The target is small ribosomal subunit protein bS16 from the PVC group: MALKIRLRQQGRRNHVVYRLVLADVESPRDGKYIELLGWYDPHSSINYQLKSERIFYWLERGAQLSSKAEALVKQGAPGVYSALLSKQEARKLVVRKKRRAYRQRRSTQREEAAKDATK

The starting binder is a nanobody, numbered sequentially along its chain: QVQLQESGGGLVQAGGSLRLSCAASGITFKDYLMAWYRQTPGKQRERIAIIFGDVPPKYVDSVKGRFTISRDDAKNTMYLQMNSLIPEDTAVYYCNLVYPRFSGDEEFWGRGTQVTVSS

Computed backbone of the complex, before any changes:
Amino acid sequence: MALKIRLRQQGRRNHVVYRLVLADVESPRDGKYIELLGWYDPHSSINYQLKSERIFYWLERGAQLSSKAEALVKQGAPGVYSALLSKQEARKLVVRKKRRAYRQRRSTQREEAAKDATK
Amino acid sequence: QVQLQESGGGLVQAGGSLRLSCAASGITFKDYLMAWYRQTPGKQRERIAIIFGDVPPKYVDSVKGRFTISRDDAKNTMYLQMNSLIPEDTAVYYCNLVYPRFSGDEEFWGRGTQVTVSS
Repeated sequence: MALKIRLRQQGRRNHVVYRLVLADVESPRDGKYIELLGWYDPHSSINYQLKSERIFYWLERGAQLSSKAEALVKQGAPGVYSALLSKQEARKLVVRKKRRAYRQRRSTQREEAAKDATK
Repeated sequence: QVQLQESGGGLVQAGGSLRLSCAASGITFKDYLMAWYRQTPGKQRERIAIIFGDVPPKYVDSVKGRFTISRDDAKNTMYLQMNSLIPEDTAVYYCNLVYPRFSGDEEFWGRGTQVTVSS
């Protein structure tokens, strides 16, 4: 089951309100969701409340984060967002190091094979 | 079903304090968006404080530092502690609860309680 954190629209006409929810990736936008993670009302001076610890919990467990939900998390839970970015950068560095090491091993193996073949 | 009952309003001198209560029946507060609003005659209701699960509360600037929203989950009661009251705080105060549902949110209002701050 793939999970996604996304905004779910509600409200009427000119008073659109959003819920930040955890849902199955394949669920319809207006379908069931698993957990309510926050609330956003762009028309209010006090316009969001986010469950930062619950958001972090699901992100650590591989939940996807939609681009609109990411923007809200960056604004409303900057500590969670910073932690997410730091983990992503660390993973990228590990992947680059593994790819570099693999290429170096293959290059060394080709050099050794070529060296053996001249004998 | 869900009923909200405000109490604790009244007449108070400027500089004084008052604690409003909002008792709920038919629901458990814990994970819902709850708010206090106030309304002066001829003006629209203004949301002045919100509490959402265990997320730290938020306030409009005009009451920040003076008003404290809290809840007692065992009593199903939300509170608004109002300190350093000024005549501009005179209004009818309403409690509000948004109950998230799978198919759409339900919104509930109390009847309101009058707060009058004399100079």

All structures and binding outcomes here are computed predictions, with no measurements behind them.

## Variant 1: Gly53→Ser

The starting nanobody has no reliably modelled position on the target, so the contacts of its CDR2 residue Gly53 are unknown. How would Gly53→Ser change the interaction?

Result: It is predicted to strengthen it. Ser53 only grazes target Lys51, so the gain may come from restraining a flexible loop. This variant becomes the template, the best design so far, on which further changes are made.

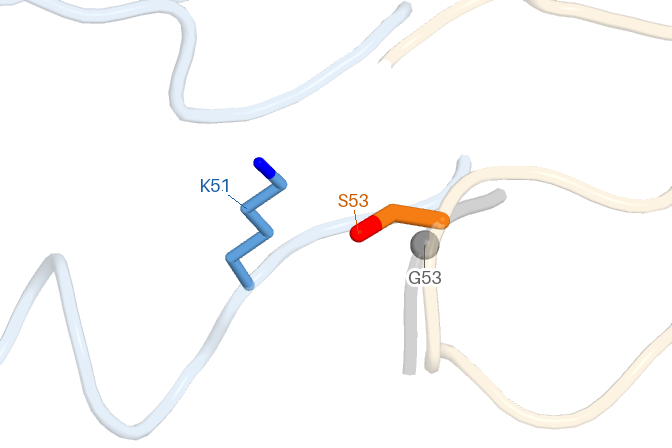
Gly53→Ser beside target Lys51, with the old residue gray, the new one orange and the target blue. Each close-up shows one of several predicted models, with close polar atoms joined by dashes; the discussion ignores those that don't recur across predictions.

## Variant 2: Pro100→Phe

Binder Pro100, in CDR3, just brushes target Arg19 and Tyr33. Should we expect Pro100→Phe to leave binding intact, or change it?

Result: Expect a large change for the better, which the template keeps. Phe100 rests against target Arg19, Leu36 and Trp39, and forms a backbone hydrogen bond with Arg19. Its ring probably covers a nonpolar patch that proline cannot, outweighing losses elsewhere, including the salt bridge from binder Arg47 to target Asp41.

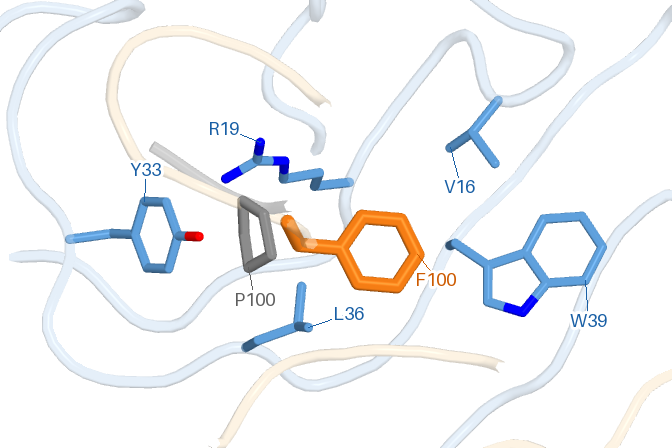
Pro100→Phe among target Arg19, Tyr33, Leu36 and Trp39.

## Variant 3: Asp31→Tyr + Asp105→Asn

Binder Asp31, in CDR1, lies against target Leu36, while Asp105, in CDR3, forms a salt bridge with target Arg19. With Asp31→Tyr + Asp105→Asn, does the binder become less sticky?

Result: Yes, it is predicted to be far less sticky. Tyr31 finds no lasting contact, and neutral Asn105 only skims target Gln10, Val17 and Arg19. Losing the salt bridge is a plausible cost, but the two effects cannot be separated.

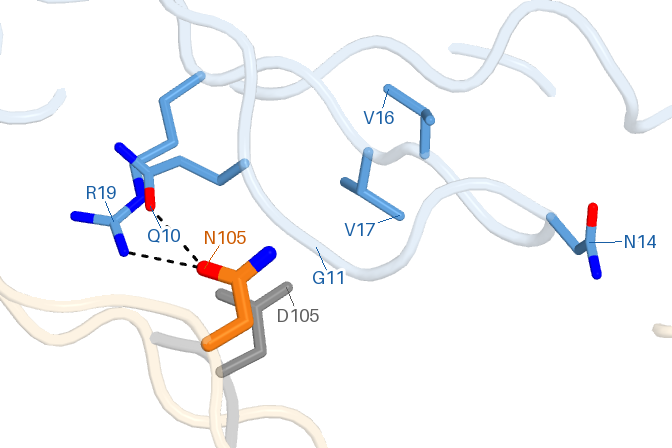
Asp105→Asn near target Gln10, Val17 and Arg19.

## Variant 4: Ser103→Arg

Binder Ser103, in CDR3, lightly touches target Gln10. What is the expected binding outcome of Ser103→Arg?

Result: Predicted binding is about unchanged, so the template stays. Arg103 likewise only grazes target Gln10, suggesting that its longer side chain adds little, although binder Gly104 gains a backbone hydrogen bond to target Arg19.

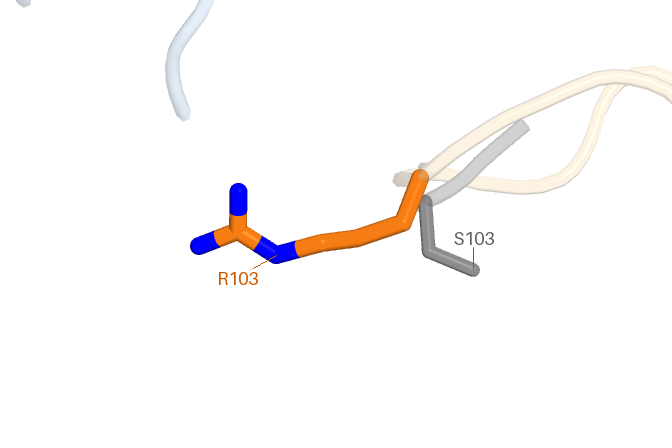
Ser103→Arg, with no target residue close enough to draw.

## Variant 5: Phe52→Met

Binder Phe52, in CDR2, nestles against target Leu36, Gly38, Trp39, Gln49 and Lys51. Would you classify binding after Phe52→Met as increased, decreased or unchanged?

Result: Sharply decreased, in the prediction. Met52 misses target Leu36 and Gly38, and binder Phe100 loses its hydrogen bond to target Arg19. A slender, flexible chain probably covers this surface less well than a flat ring.

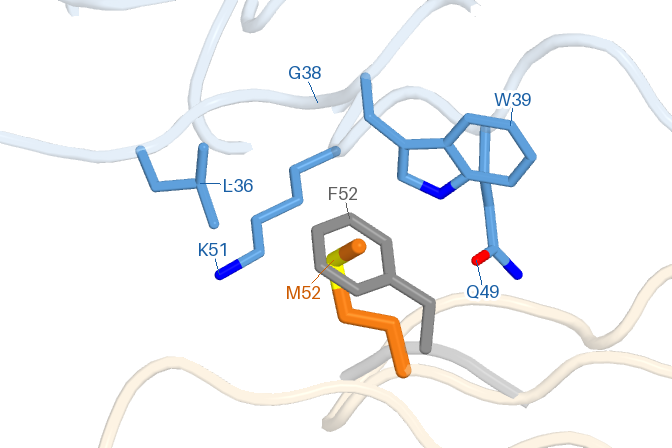
Phe52→Met with target Leu36, Gly38, Trp39, Gln49 and Lys51.

## Variant 6: Phe52→Trp

The template still has Phe52 spanning that patch. Is Phe52→Trp an upgrade for binding?

Result: No, it is a predicted sideways move, and phenylalanine stays. Trp52 reaches the same target residues, which supports a preference for an aromatic ring. Elsewhere, gains and losses appear to cancel: binder Arg47 regains its salt bridge, for example, while binder Asp31 leaves target Leu36.

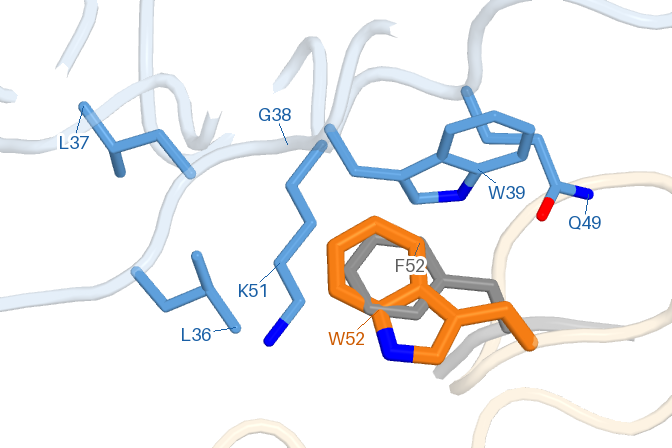
Phe52→Trp with target Leu36, Gly38, Trp39, Gln49 and Lys51.

## Variant 7: Pro56→Arg

Binder Pro56, in CDR2, makes a backbone hydrogen bond to target Gln49. How would Pro56→Arg change the interaction?

Result: It is predicted to weaken it. Arg56 keeps the same bond, so the contacts do not explain the decline.

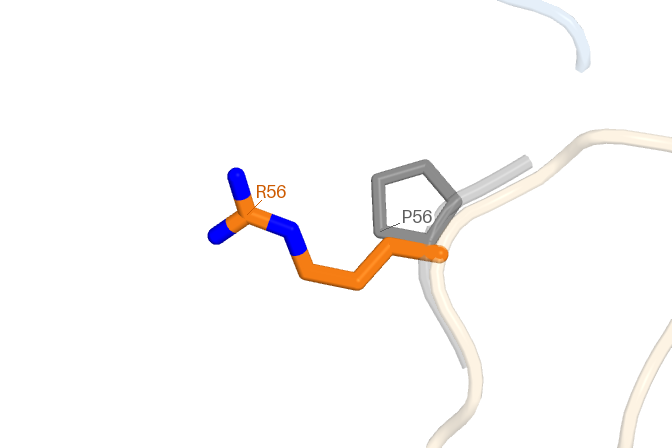
Pro56→Arg, with no target residue close enough to draw.

## Variant 8: Phe100→Tyr

Binder Phe100 sits against target Arg19, Leu36 and Trp39, with a backbone hydrogen bond to Arg19. Should we expect Phe100→Tyr to preserve binding, or alter it?

Result: Expect it to alter binding, much for the worse. Tyr100 loses target Trp39, and neither it nor binder Arg101 keeps a backbone bond to target Arg19. The added hydroxyl may fit poorly here and displace the loop.

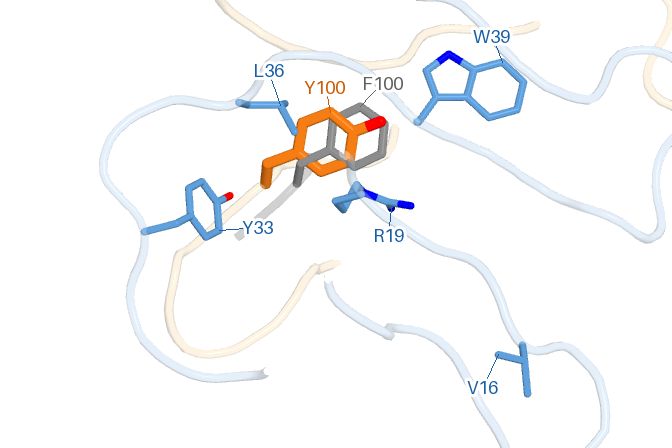
Phe100→Tyr among target Arg19, Tyr33, Leu36 and Trp39.

## Variant 9: Phe29→Tyr + Ser103→Arg

Binder Phe29, in CDR1, has no stable target contact, and binder Ser103 brushes target Gln10. With Phe29→Tyr + Ser103→Arg, does the binder become less sticky?

Result: No, it is predicted to become stickier, and both changes enter the template. Neither residue gains contacts itself, but binder Ser53 settles against target Lys51, and binder Gly104 hydrogen-bonds to target Arg19. Since Ser103→Arg alone makes little difference, Tyr29 may help indirectly, by itself or together with Arg103.

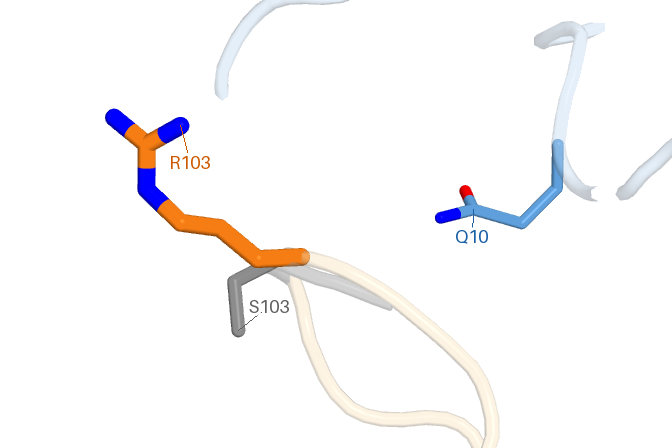
Ser103→Arg beside target Gln10.

## Variant 10: Phe52→Met

In this template, Phe52 still covers target Leu36, Gly38, Trp39, Gln49 and Lys51. What is the expected outcome of Phe52→Met now?

Result: Predicted binding is again greatly diminished. Met52 misses target Leu36 and Gly38, and binder Ser53 slips off target Lys51. A new contact between binder Val55 and target Leu50 apparently cannot make up for the ring.

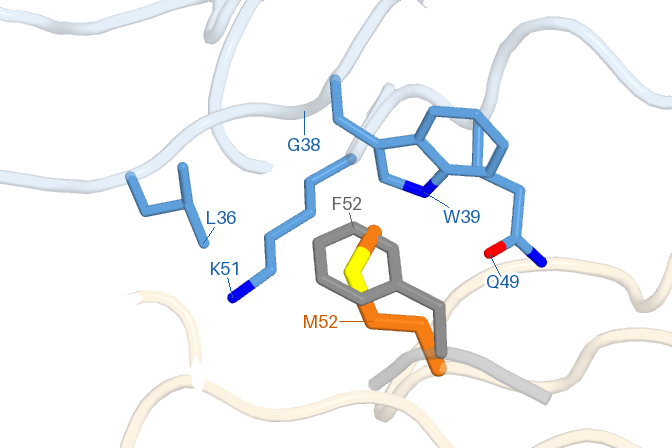
Phe52→Met amid target Leu36, Gly38, Trp39, Gln49 and Lys51.

## Variant 11: Ile50→Val

Binder Ile50, in CDR2, touches target Trp39, Ile46 and Gln49, with a backbone hydrogen bond to Gln49. Is binding after Ile50→Val increased, decreased or unchanged?

Result: Essentially unchanged, as modelled, and isoleucine stays. The shorter Val50 loses target Trp39 but retains the rest, suggesting that this particular contact is dispensable.

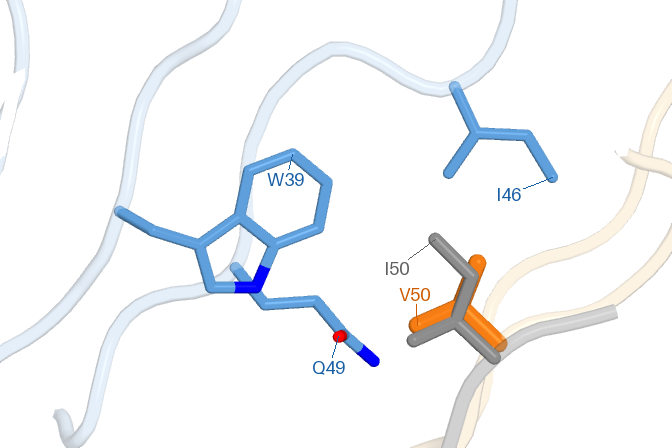
Ile50→Val near target Trp39, Ile46 and Gln49.

## Variant 12: Asp31→Arg + Phe100→Tyr

Binder Asp31 and Phe100 both meet target Leu36, and Phe100 also engages target Arg19 and Trp39. Is Asp31→Arg + Phe100→Tyr an upgrade over the template?

Result: No, it is a large predicted downgrade. Arg31 holds no steady contact. Tyr100 keeps its packing this time, but it and binder Gly104 lose their backbone bonds to target Arg19. Tyrosine's earlier showing could account for the drop, leaving the share of Arg31 uncertain.

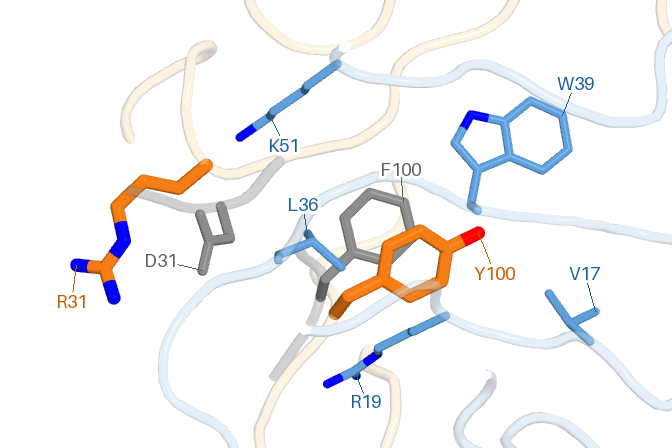
Asp31→Arg + Phe100→Tyr with target Arg19, Leu36, Trp39 and Lys51.

## Variant 13: Phe100→Asn

The ring of binder Phe100 lies across target Arg19, Leu36 and Trp39. How would Phe100→Asn change the interaction?

Result: It is predicted to weaken it greatly, and the binder can no longer be placed with confidence. A small polar amide probably cannot supply the nonpolar surface that anchors CDR3.

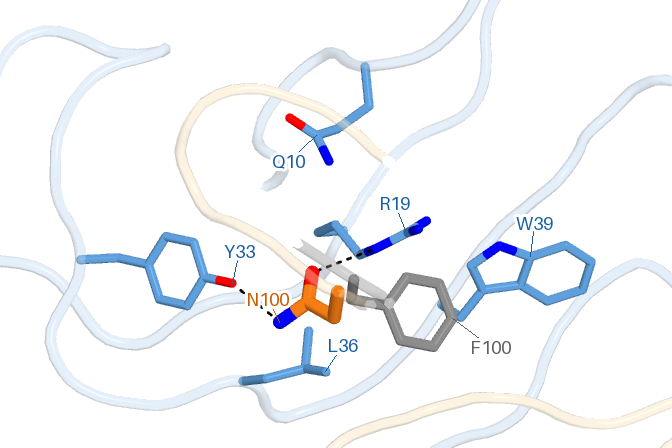
Phe100→Asn with target Arg19, Tyr33, Leu36 and Trp39.

## Variant 14: Asp31→Lys

Binder Asp31 leans on target Leu36. Should we expect Asp31→Lys to leave binding intact, or change it?

Result: Expect a large change for the worse. Lys31 makes no lasting contact, and binder Ile50, Ser53 and Phe102 lose packing against target Gln49, Lys51 and Arg8, respectively. Aspartate's negative charge may suit the nearby target Lys51, which would also fit the variants carrying Tyr31 or Arg31.

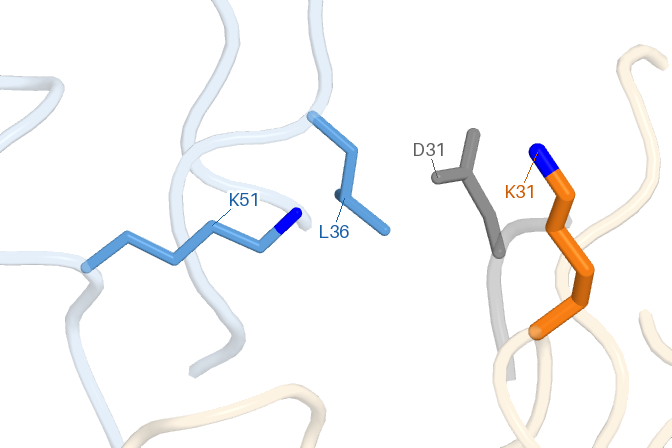
Asp31→Lys near target Leu36 and Lys51.

## Variant 15: Pro56→Tyr

Binder Pro56 meets target Gln49 through a backbone hydrogen bond. With Pro56→Tyr, does the binder become less sticky?

Result: No, it is modelled as about equally sticky, and proline stays. Tyr56 keeps the bond, though binder Gly104 loses its own to target Arg19. Proline's rigidity therefore seems unnecessary, and the earlier decline may reflect something particular to arginine, such as its charge.

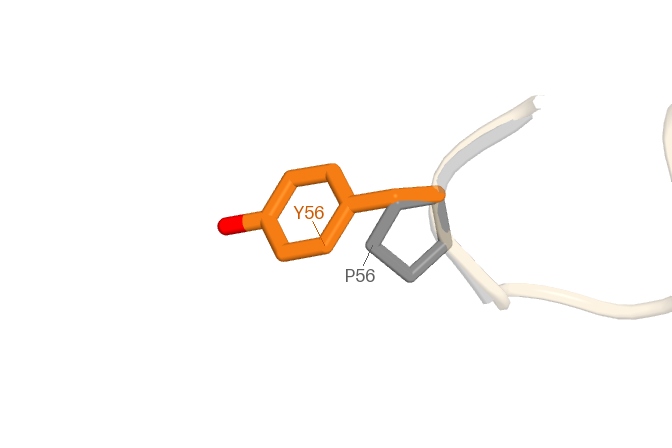
Pro56→Tyr, with no target residue close enough to draw.

## Variant 16: Lys58→Arg + Phe100→Leu

Binder Lys58, in CDR2, runs along target Ile46, Tyr48 and Gln49 and hydrogen-bonds to the Tyr48 backbone. Binder Phe100 covers target Arg19, Leu36 and Trp39. What is the expected outcome of Lys58→Arg + Phe100→Leu?

Result: Predicted binding is diminished. Arg58 reproduces lysine's contacts. Leu100 keeps the backbone bond to target Arg19 but packs only against target Leu36, and binder Ile50 lets go of target Gln49. The missing ring is a plausible cause, although neither change is tested alone.

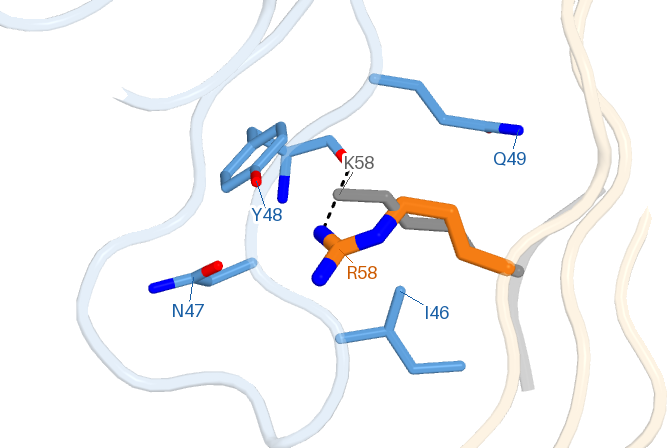
Lys58→Arg beside target Ile46, Asn47, Tyr48 and Gln49.

## What this target wants

The best design carries Phe29→Tyr + Gly53→Ser + Pro100→Phe + Ser103→Arg. It has a confidently modelled interface and is predicted to bind far better than the start.

Its sequence is: QVQLQESGGGLVQAGGSLRLSCAASGITYKDYLMAWYRQTPGKQRERIAIIFSDVPPKYVDSVKGRFTISRDDAKNTMYLQMNSLIPEDTAVYYCNLVYFRFRGDEEFWGRGTQVTVSS

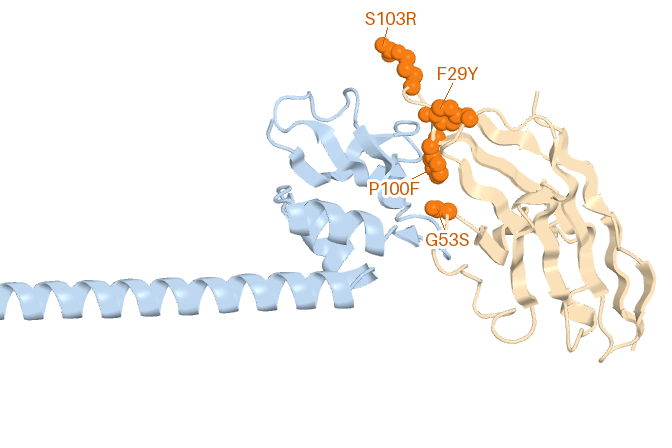
The final complex, with the target pale blue, the binder pale orange and the changed side chains as orange spheres.

The predictions favor two aromatic binder side chains against target Leu36 and Trp39: phenylalanine at position 100, and phenylalanine or tryptophan at 52.

Polar contacts surround these rings. Target Arg19 takes backbone hydrogen bonds from binder residues 100, 101 and 104 and a salt bridge from binder Asp105, while binder Phe102 engages target Arg8. Binder residues 50, 56 and 58 hydrogen-bond to the target strand holding Tyr48 and Gln49.

Elsewhere on the binder, the predictions favor aspartate at 31, serine at 53, and Tyr29 together with Arg103. They tolerate valine at 50 and tyrosine at 56. They disfavor methionine at 52, tyrosine or asparagine at 100, lysine at 31 and arginine at 56. Leucine at 100 and asparagine at 105 are also suspect, though each appears only alongside another change.